# Minibinder mutations against shikimate kinase

The target is shikimate kinase from an unclassified Flavobacterium.

Target sequence: MKKLILIGYMGCGKTTISNELSKKLQIPVVDLDQFIEENQKMSVEKIFETKGELYFRKLEHQFFSELVHNEDRLIISTGGGTPCYYDNHLMLSQPNVVSIYLKASLETLFSRLQQNEKKQRPLVSHLDPDEAKEFIAKHLFERSFYFNQASNVIEVDGKSVDEIVNEINISLA

Starting binder: MSIEEVFEEIERLASILGGREKAMRKEYREIRDDPDLTPSEKAEQYRRLYDSLMDALMKKLFGSD

In silico complex, binder last:
Amino acid sequence: MKKLILIGYMGCGKTTISNELSKKLQIPVVDLDQFIEENQKMSVEKIFETKGELYFRKLEHQFFSELVHNEDRLIISTGGGTPCYYDNHLMLSQPNVVSIYLKASLETLFSRLQQNEKKQRPLVSHLDPDEAKEFIAKHLFERSFYFNQASNVIEVDGKSVDEIVNEINISLA
Amino acid sequence: MSIEEVFEEIERLASILGGREKAMRKEYREIRDDPDLTPSEKAEQYRRLYDSLMDALMKKLFGSD
Repeated sequence: MKKLILIGYMGCGKTTISNELSKKLQIPVVDLDQFIEENQKMSVEKIFETKGELYFRKLEHQFFSELVHNEDRLIISTGGGTPCYYDNHLMLSQPNVVSIYLKASLETLFSRLQQNEKKQRPLVSHLDPDEAKEFIAKHLFERSFYFNQASNVIEVDGKSVDEIVNEINISLA
Repeated sequence: MSIEEVFEEIERLASILGGREKAMRKEYREIRDDPDLTPSEKAEQYRRLYDSLMDALMKKLFGSD
């Protein structure tokens, strides 16, 4: 195994899990969005604003492919959409690649959304909470085909970071 | 959704996000006016545009990972 790839919907814990996994396995982690920003010398937000959505997805495909096929042993933390564009999902099952879908239920995602609202001002960007839940449900459903192309699925509901990391580590043995 | 409904939703998402409208409209027009894309290929490109805007909206709602 050269690449350990973490995928999943927004709010599934990819960053937290990848950082702990890096410490346990002694494998460096690369965050794909950060890698793109460093190479472009521009924030992801600025890329979207000045170049566009589909432009960013081309960069994402290019740099994801670069990380997957280089000689380094890496943990790759992807964006929530990375598997869903181009043929990126096919890279999840290549030789020397292990991919993990960190799967959170709708109930867990809704709970995490409500926690953000309680900790911050309510989102005022023209979207009510019930509409947000509907969007999450539809969006996750549409993305499920791509996420299920991962070689491994770890359900995160009700589990600590340590439990999830241990499950991933056992699955690698 | 029809093509008109997809564009209306794309515009709506871009408006909610703010700051993306100009680049999004340019990409929409590039898809619409591309003579080398079949109607099916255009529909897939519109779906990708919609999904990318939805991804950005979800990122705002959840904050960081």

All structures and binding effects here, however plausible, are computed rather than measured.

## Around target Phe135 and Glu53

Step 1. Binder Leu57, in helix 3, rests against target Leu127 and Phe135. What does mutating Leu57 to Val do?

Prediction: Binding is expected to stay about the same, and the starting design remains the baseline. Valine loses both contacts and only grazes target Leu123, suggesting that this packing is dispensable.

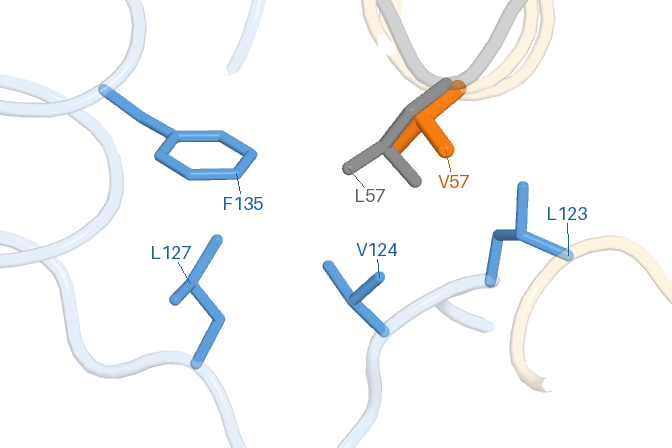
Leu57 to Val near target Leu123, Leu127 and Phe135, with the old side chain gray, the new one orange and target residues blue. Each close-up shows one of several predicted models, with close polar atoms joined by dashes; only those that persist from model to model count as bonds in the text.

Step 2. Binder Met58 lies against target Tyr9, Met10, Phe135 and Ile136. How does Met58 to Trp fare?

Prediction: It underperforms in silico and is dropped. Tryptophan reaches target Leu113, Ala132 and His139 but leaves Tyr9 and Met10, while binder Leu57 loses its packing. The ring may be too bulky here.

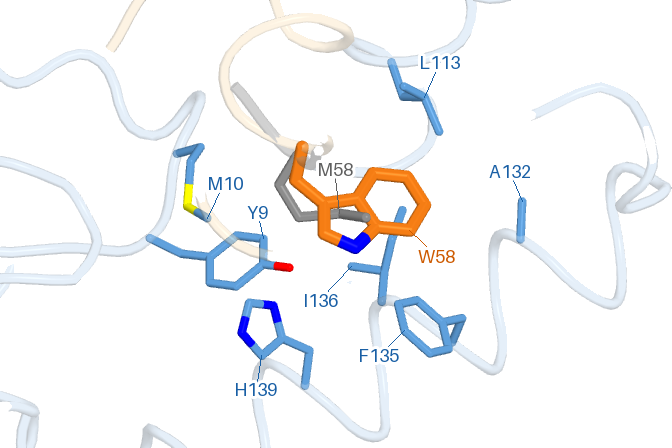
Met58 to Trp among target Tyr9, Met10, Phe135 and Ile136.

Step 3. Binder Ser52 hydrogen-bonds to target Glu53 and Arg57, and through its backbone to Tyr85. What follows from Ser52 to Val?

Prediction: The mutation is expected to hurt badly and is discarded. No reliable binding arrangement emerges, plausibly because valine puts a branched, nonpolar group where a small hydroxyl served polar partners.

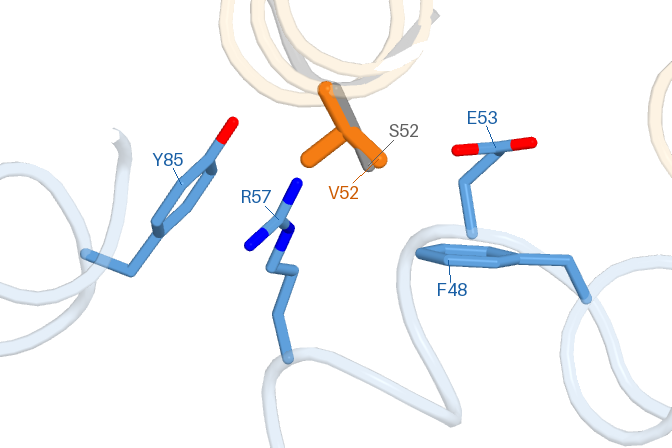
Ser52 to Val beside target Glu53, Arg57 and Tyr85.

Step 4. Binder Arg20, in helix 2, contacts target Phe48 and forms a salt bridge with Glu53. Binder Gln45 brushes target Leu54, and binder Lys59 pairs with target Asp33. What about Arg20 to Tyr, Gln45 to Glu and Lys59 to Arg together?

Prediction: The set is predicted to diminish binding sharply, so the baseline stands. Tyr20 lacks the salt bridge, and Glu45 still only brushes the target. Arg59 keeps its pairing but nears the like-charged target Arg57. Either electrostatic change could contribute.

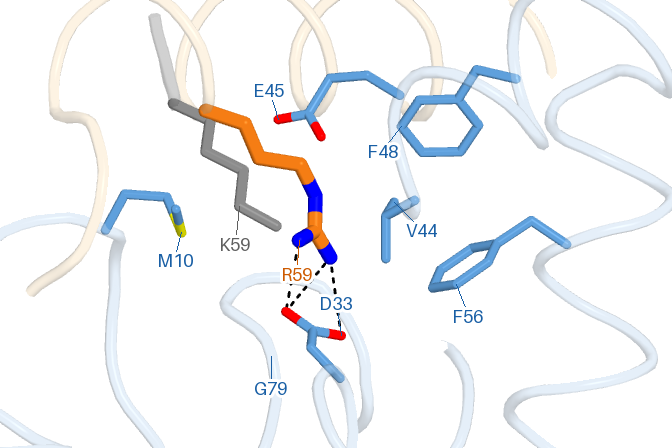
Lys59 to Arg near target Met10, Asp33 and Val44.

## Target Tyr85 and the interface rim

Step 5. Binder Arg48 makes only glancing contact with target Leu54, Tyr85 and Tyr86. What is the effect of Arg48 to Met?

Prediction: This variant outperforms the baseline in silico and replaces it. Methionine settles against both tyrosines, whose rings probably suit its flexible, nonpolar chain. Binder Arg47 also gains hydrogen bonds to target Tyr146 and the Cys84 backbone.

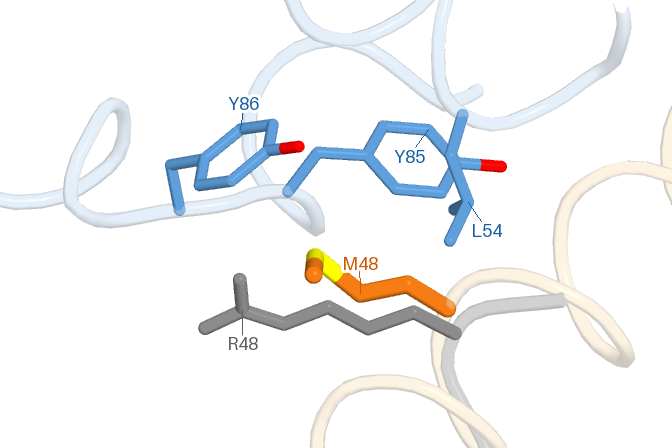
Arg48 to Met beside target Leu54, Tyr85 and Tyr86.

Step 6. Binder Arg20 still meets target Phe48 and Glu53. How does Arg20 to Val compare?

Prediction: It is expected to hurt and is not kept. Valine touches target Phe48 and Glu49 but, like tyrosine, offers Glu53 no positive charge, a likely reason for the decline.

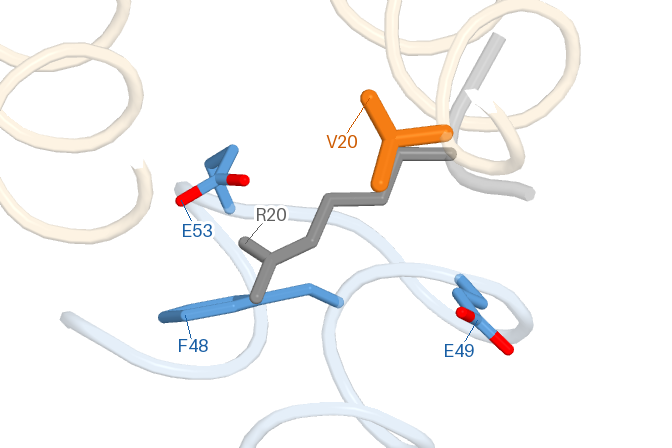
Arg20 to Val near target Phe48, Glu49 and Glu53.

Step 7. Binder Asp65, at the chain's end, has no stable target contact in this baseline. Does Asp65 to Asn matter?

Prediction: Little change is expected, and aspartate stays. Asparagine finds no lasting partner either, so the charge here seems unimportant.

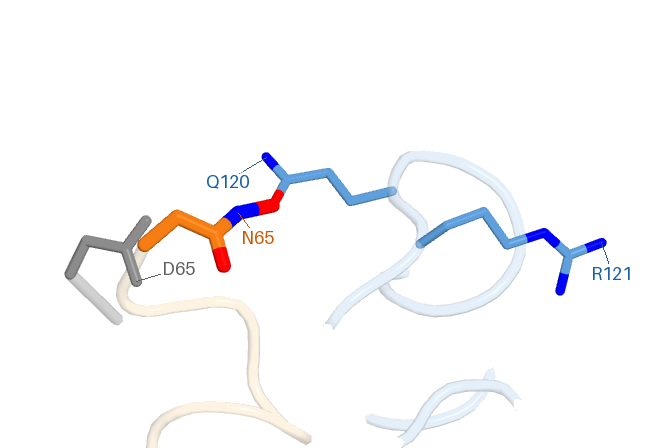
Asp65 to Asn with target Gln120 and Arg121.

Step 8. Binder Tyr50 skims target Lys138 and Glu142. What comes of Tyr50 to Arg?

Prediction: The variant matches the baseline in silico and is not adopted. Arginine forms a salt bridge with target Glu142, but repulsion from nearby Lys138 may offset it.

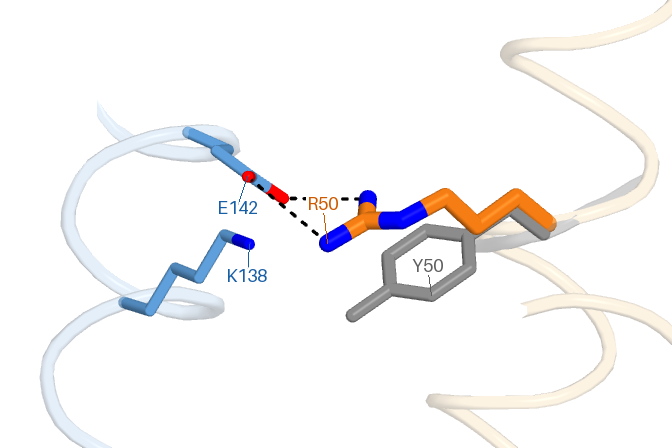
Tyr50 to Arg beside target Lys138 and Glu142.

## Helix 3 and its neighbors

Step 9. Binder Ser52 bonds to target Glu53, Arg57 and Tyr85, binder Leu57 now only grazes target Val124 and Phe135, and binder Asp65 lacks a partner. What happens with Ser52 to Lys, Leu57 to Met and Asp65 to Gln?

Prediction: The trio badly underperforms in silico and is rejected. The binder has no dependable placement. Lys52 is the main suspect, since the other two positions tolerated earlier mutations, though it is not tested alone.

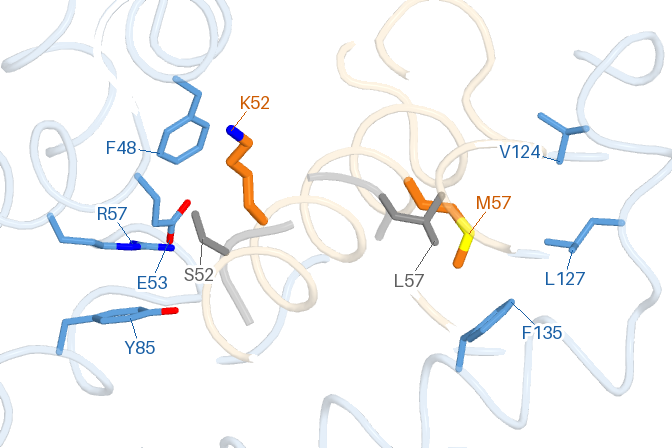
Ser52 to Lys and Leu57 to Met, with target Glu53, Arg57, Tyr85 and Phe135.

Step 10. Binder Glu44 brushes target Tyr146, binder Arg47 bonds to target Cys84 and Tyr146, and binder Met58 contacts target Met10, Phe135 and Ile136. How do Glu44 to Ile, Arg47 to Trp and Met58 to His fare?

Prediction: Together they are predicted to diminish binding, and none is kept. Ile44 and Trp47 make no stable contact. His58 adds target His139 and a bond to the Phe135 backbone, while binder Asp51 loses its bond to target His139. The lost Arg47 bonds or another ring at position 58 could be responsible.

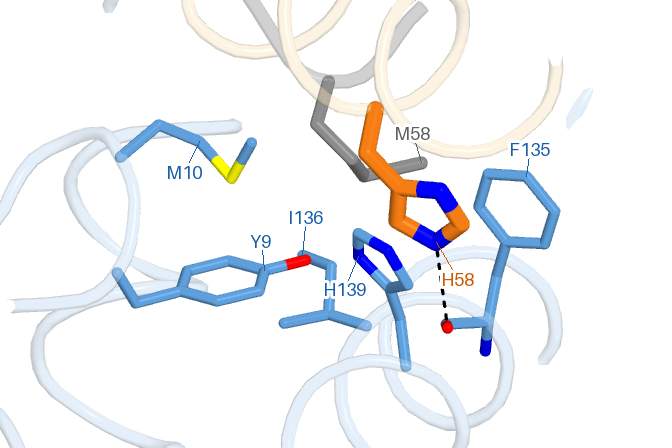
Met58 to His among target Met10, Phe135, Ile136 and His139.

Step 11. Binder Tyr50 skims target Lys138 and Glu142, binder Ala56 has no steady partner, and binder Met58 lies on target Met10, Phe135 and Ile136. What about Tyr50 to Arg, Ala56 to Ser and Met58 to Ala?

Prediction: The combination is predicted to boost binding and becomes the baseline. Arg50 pairs with target Glu142, Ser56 grazes target Phe48 and Glu53, and Ala58 keeps only target Met10. Binder Asp55 gains a bond to the target Gly81 backbone. Less bulk at position 58 may let the helix seat better. Arg50 alone made little difference, but neither other mutation is isolated.

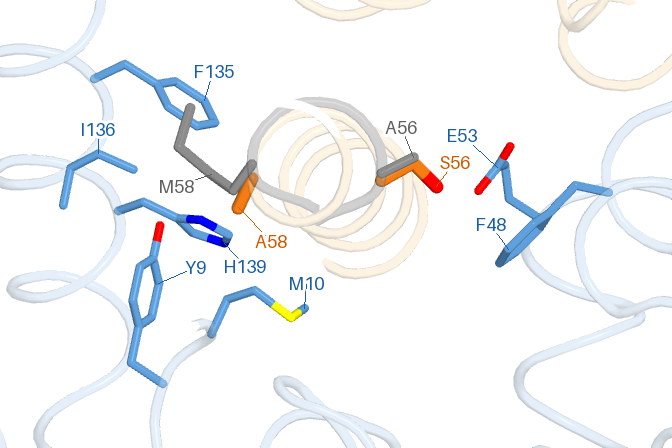
Met58 to Ala and Ala56 to Ser, with target Met10, Phe48, Glu53 and Phe135.

Step 12. Binder Glu9 brushes target Lys138, binder Glu27 bonds to the backbone of target Glu53, Leu54 and Tyr55, and binder Arg47 holds target Cys84 and Tyr146. What follows from Glu9 to Gln, Glu27 to Lys and Arg47 to Ser?

Prediction: They are expected to hurt severely and are discarded. Gln9 changes little, but Lys27 and Ser47 lose their predecessors' bonds, and binder Arg20 loses its salt bridge. Unlike glutamate, lysine cannot accept hydrogen bonds from backbone NH groups, which may explain part of the drop.

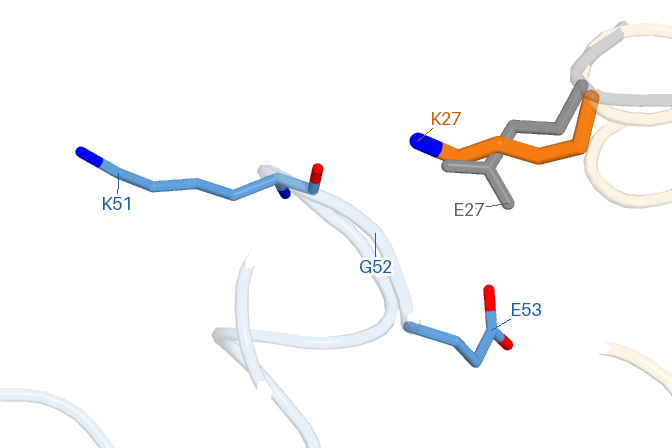
Glu27 to Lys near target Lys51, Gly52 and Glu53.

## Around target Val124, Glu142 and Leu54

Step 13. Binder Leu61 nestles against target Leu113, Val124, Ala132 and Phe135. What does Leu61 to Asp do?

Prediction: Binding is expected to hold steady, and leucine stays. Aspartate hydrogen-bonds to the backbone of target Leu123 and Val124, perhaps compensating for lost nonpolar contact.

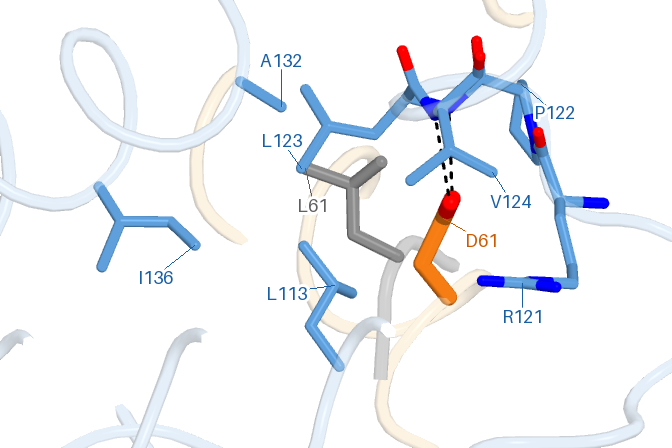
Leu61 to Asp near target Leu113, Leu123 and Val124.

Step 14. Binder Arg50 pairs with target Glu142 close to Lys138. How does Arg50 to Lys compare?

Prediction: The two perform alike in silico, so arginine remains. Lysine keeps the salt bridge and avoids target Lys138, so that repulsion appears minor after all.

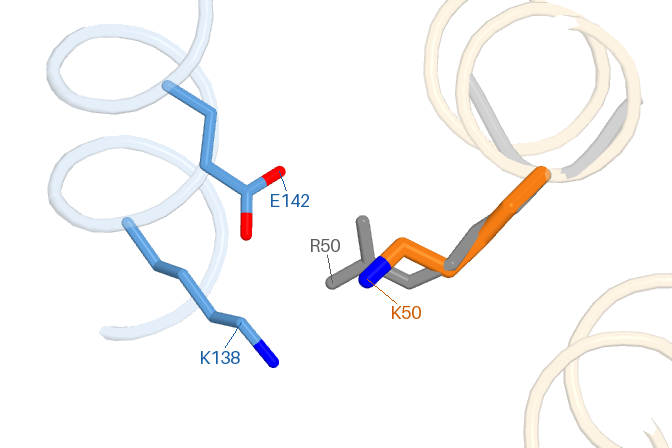
Arg50 to Lys beside target Lys138 and Glu142.

Step 15. Binder Ser52 bonds to target Glu53, Arg57 and Tyr85, binder Met54 rests on target Phe135 and His139, and binder Leu61 contacts target Leu113, Val124, Ala132 and Phe135. What about Ser52 to Ile, Met54 to Ile and Leu61 to Phe?

Prediction: The set is predicted to diminish binding greatly and is dropped. No trustworthy complex forms, as with every Ser52 replacement tried, although the other mutations may contribute.

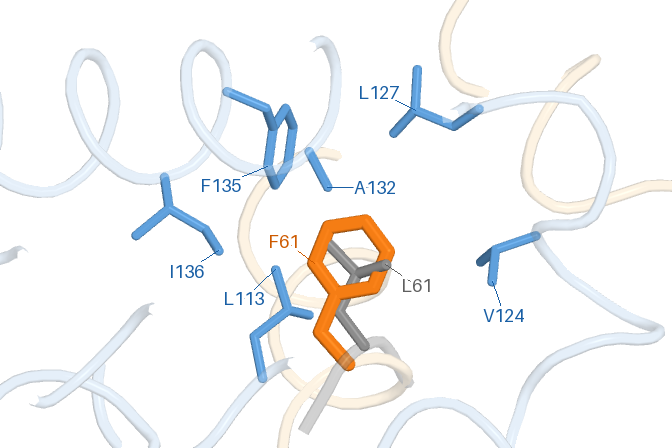
Leu61 to Phe among target Leu113, Val124, Ala132 and Phe135.

Step 16. Binder Ile31, in helix 2, leans on target Leu54. Does Ile31 to Arg matter?

Prediction: It is expected neither to help nor to hurt, and the baseline stands. Arginine still contacts target Leu54, probably through its hydrocarbon stem.

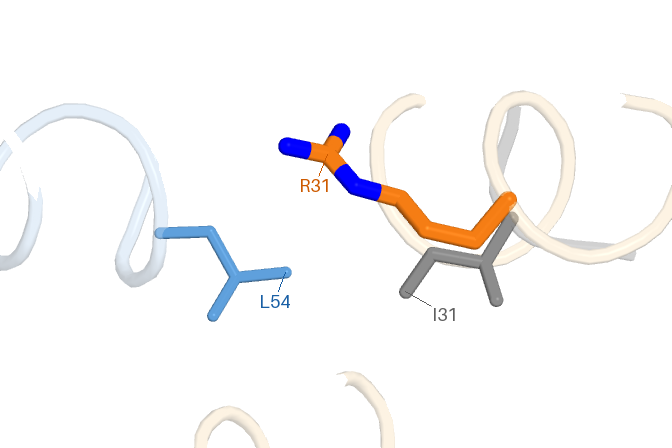
Ile31 to Arg beside target Leu54.

## What this target wants

The best design carries Arg48 to Met, Tyr50 to Arg, Ala56 to Ser and Met58 to Ala, and far outperforms the start in silico.

Final binder: MSIEEVFEEIERLASILGGREKAMRKEYREIRDDPDLTPSEKAEQYRMLRDSLMDSLAKKLFGSD

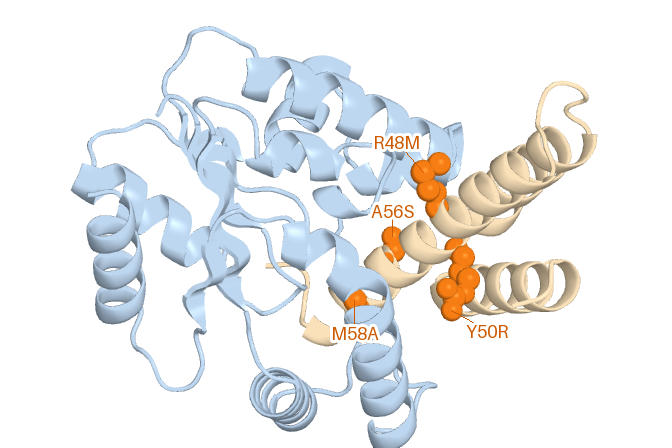
The final complex, with the target pale blue, the binder pale orange and side chains that differ from the start as orange spheres.

The predictions favor a binder with small, polar Ser52 facing target Glu53 and Arg57, nonpolar Met48 against target Tyr85 and Tyr86, and positive Arg20 paired with target Glu53. Less directly, they support binder Glu27 and Arg47 as partners for the target backbone, and a small residue at position 58.

Binder Asp51, Asp55 and Lys59 form salt bridges with the target, while binder Met54 and Phe62 cover nonpolar surface, though none is tested alone. Binder positions 31, 50, 57, 61 and 65 tolerate the single mutations tried. The predictions argue against larger side chains at binder position 52, rings at 58, and removing the charge at 20.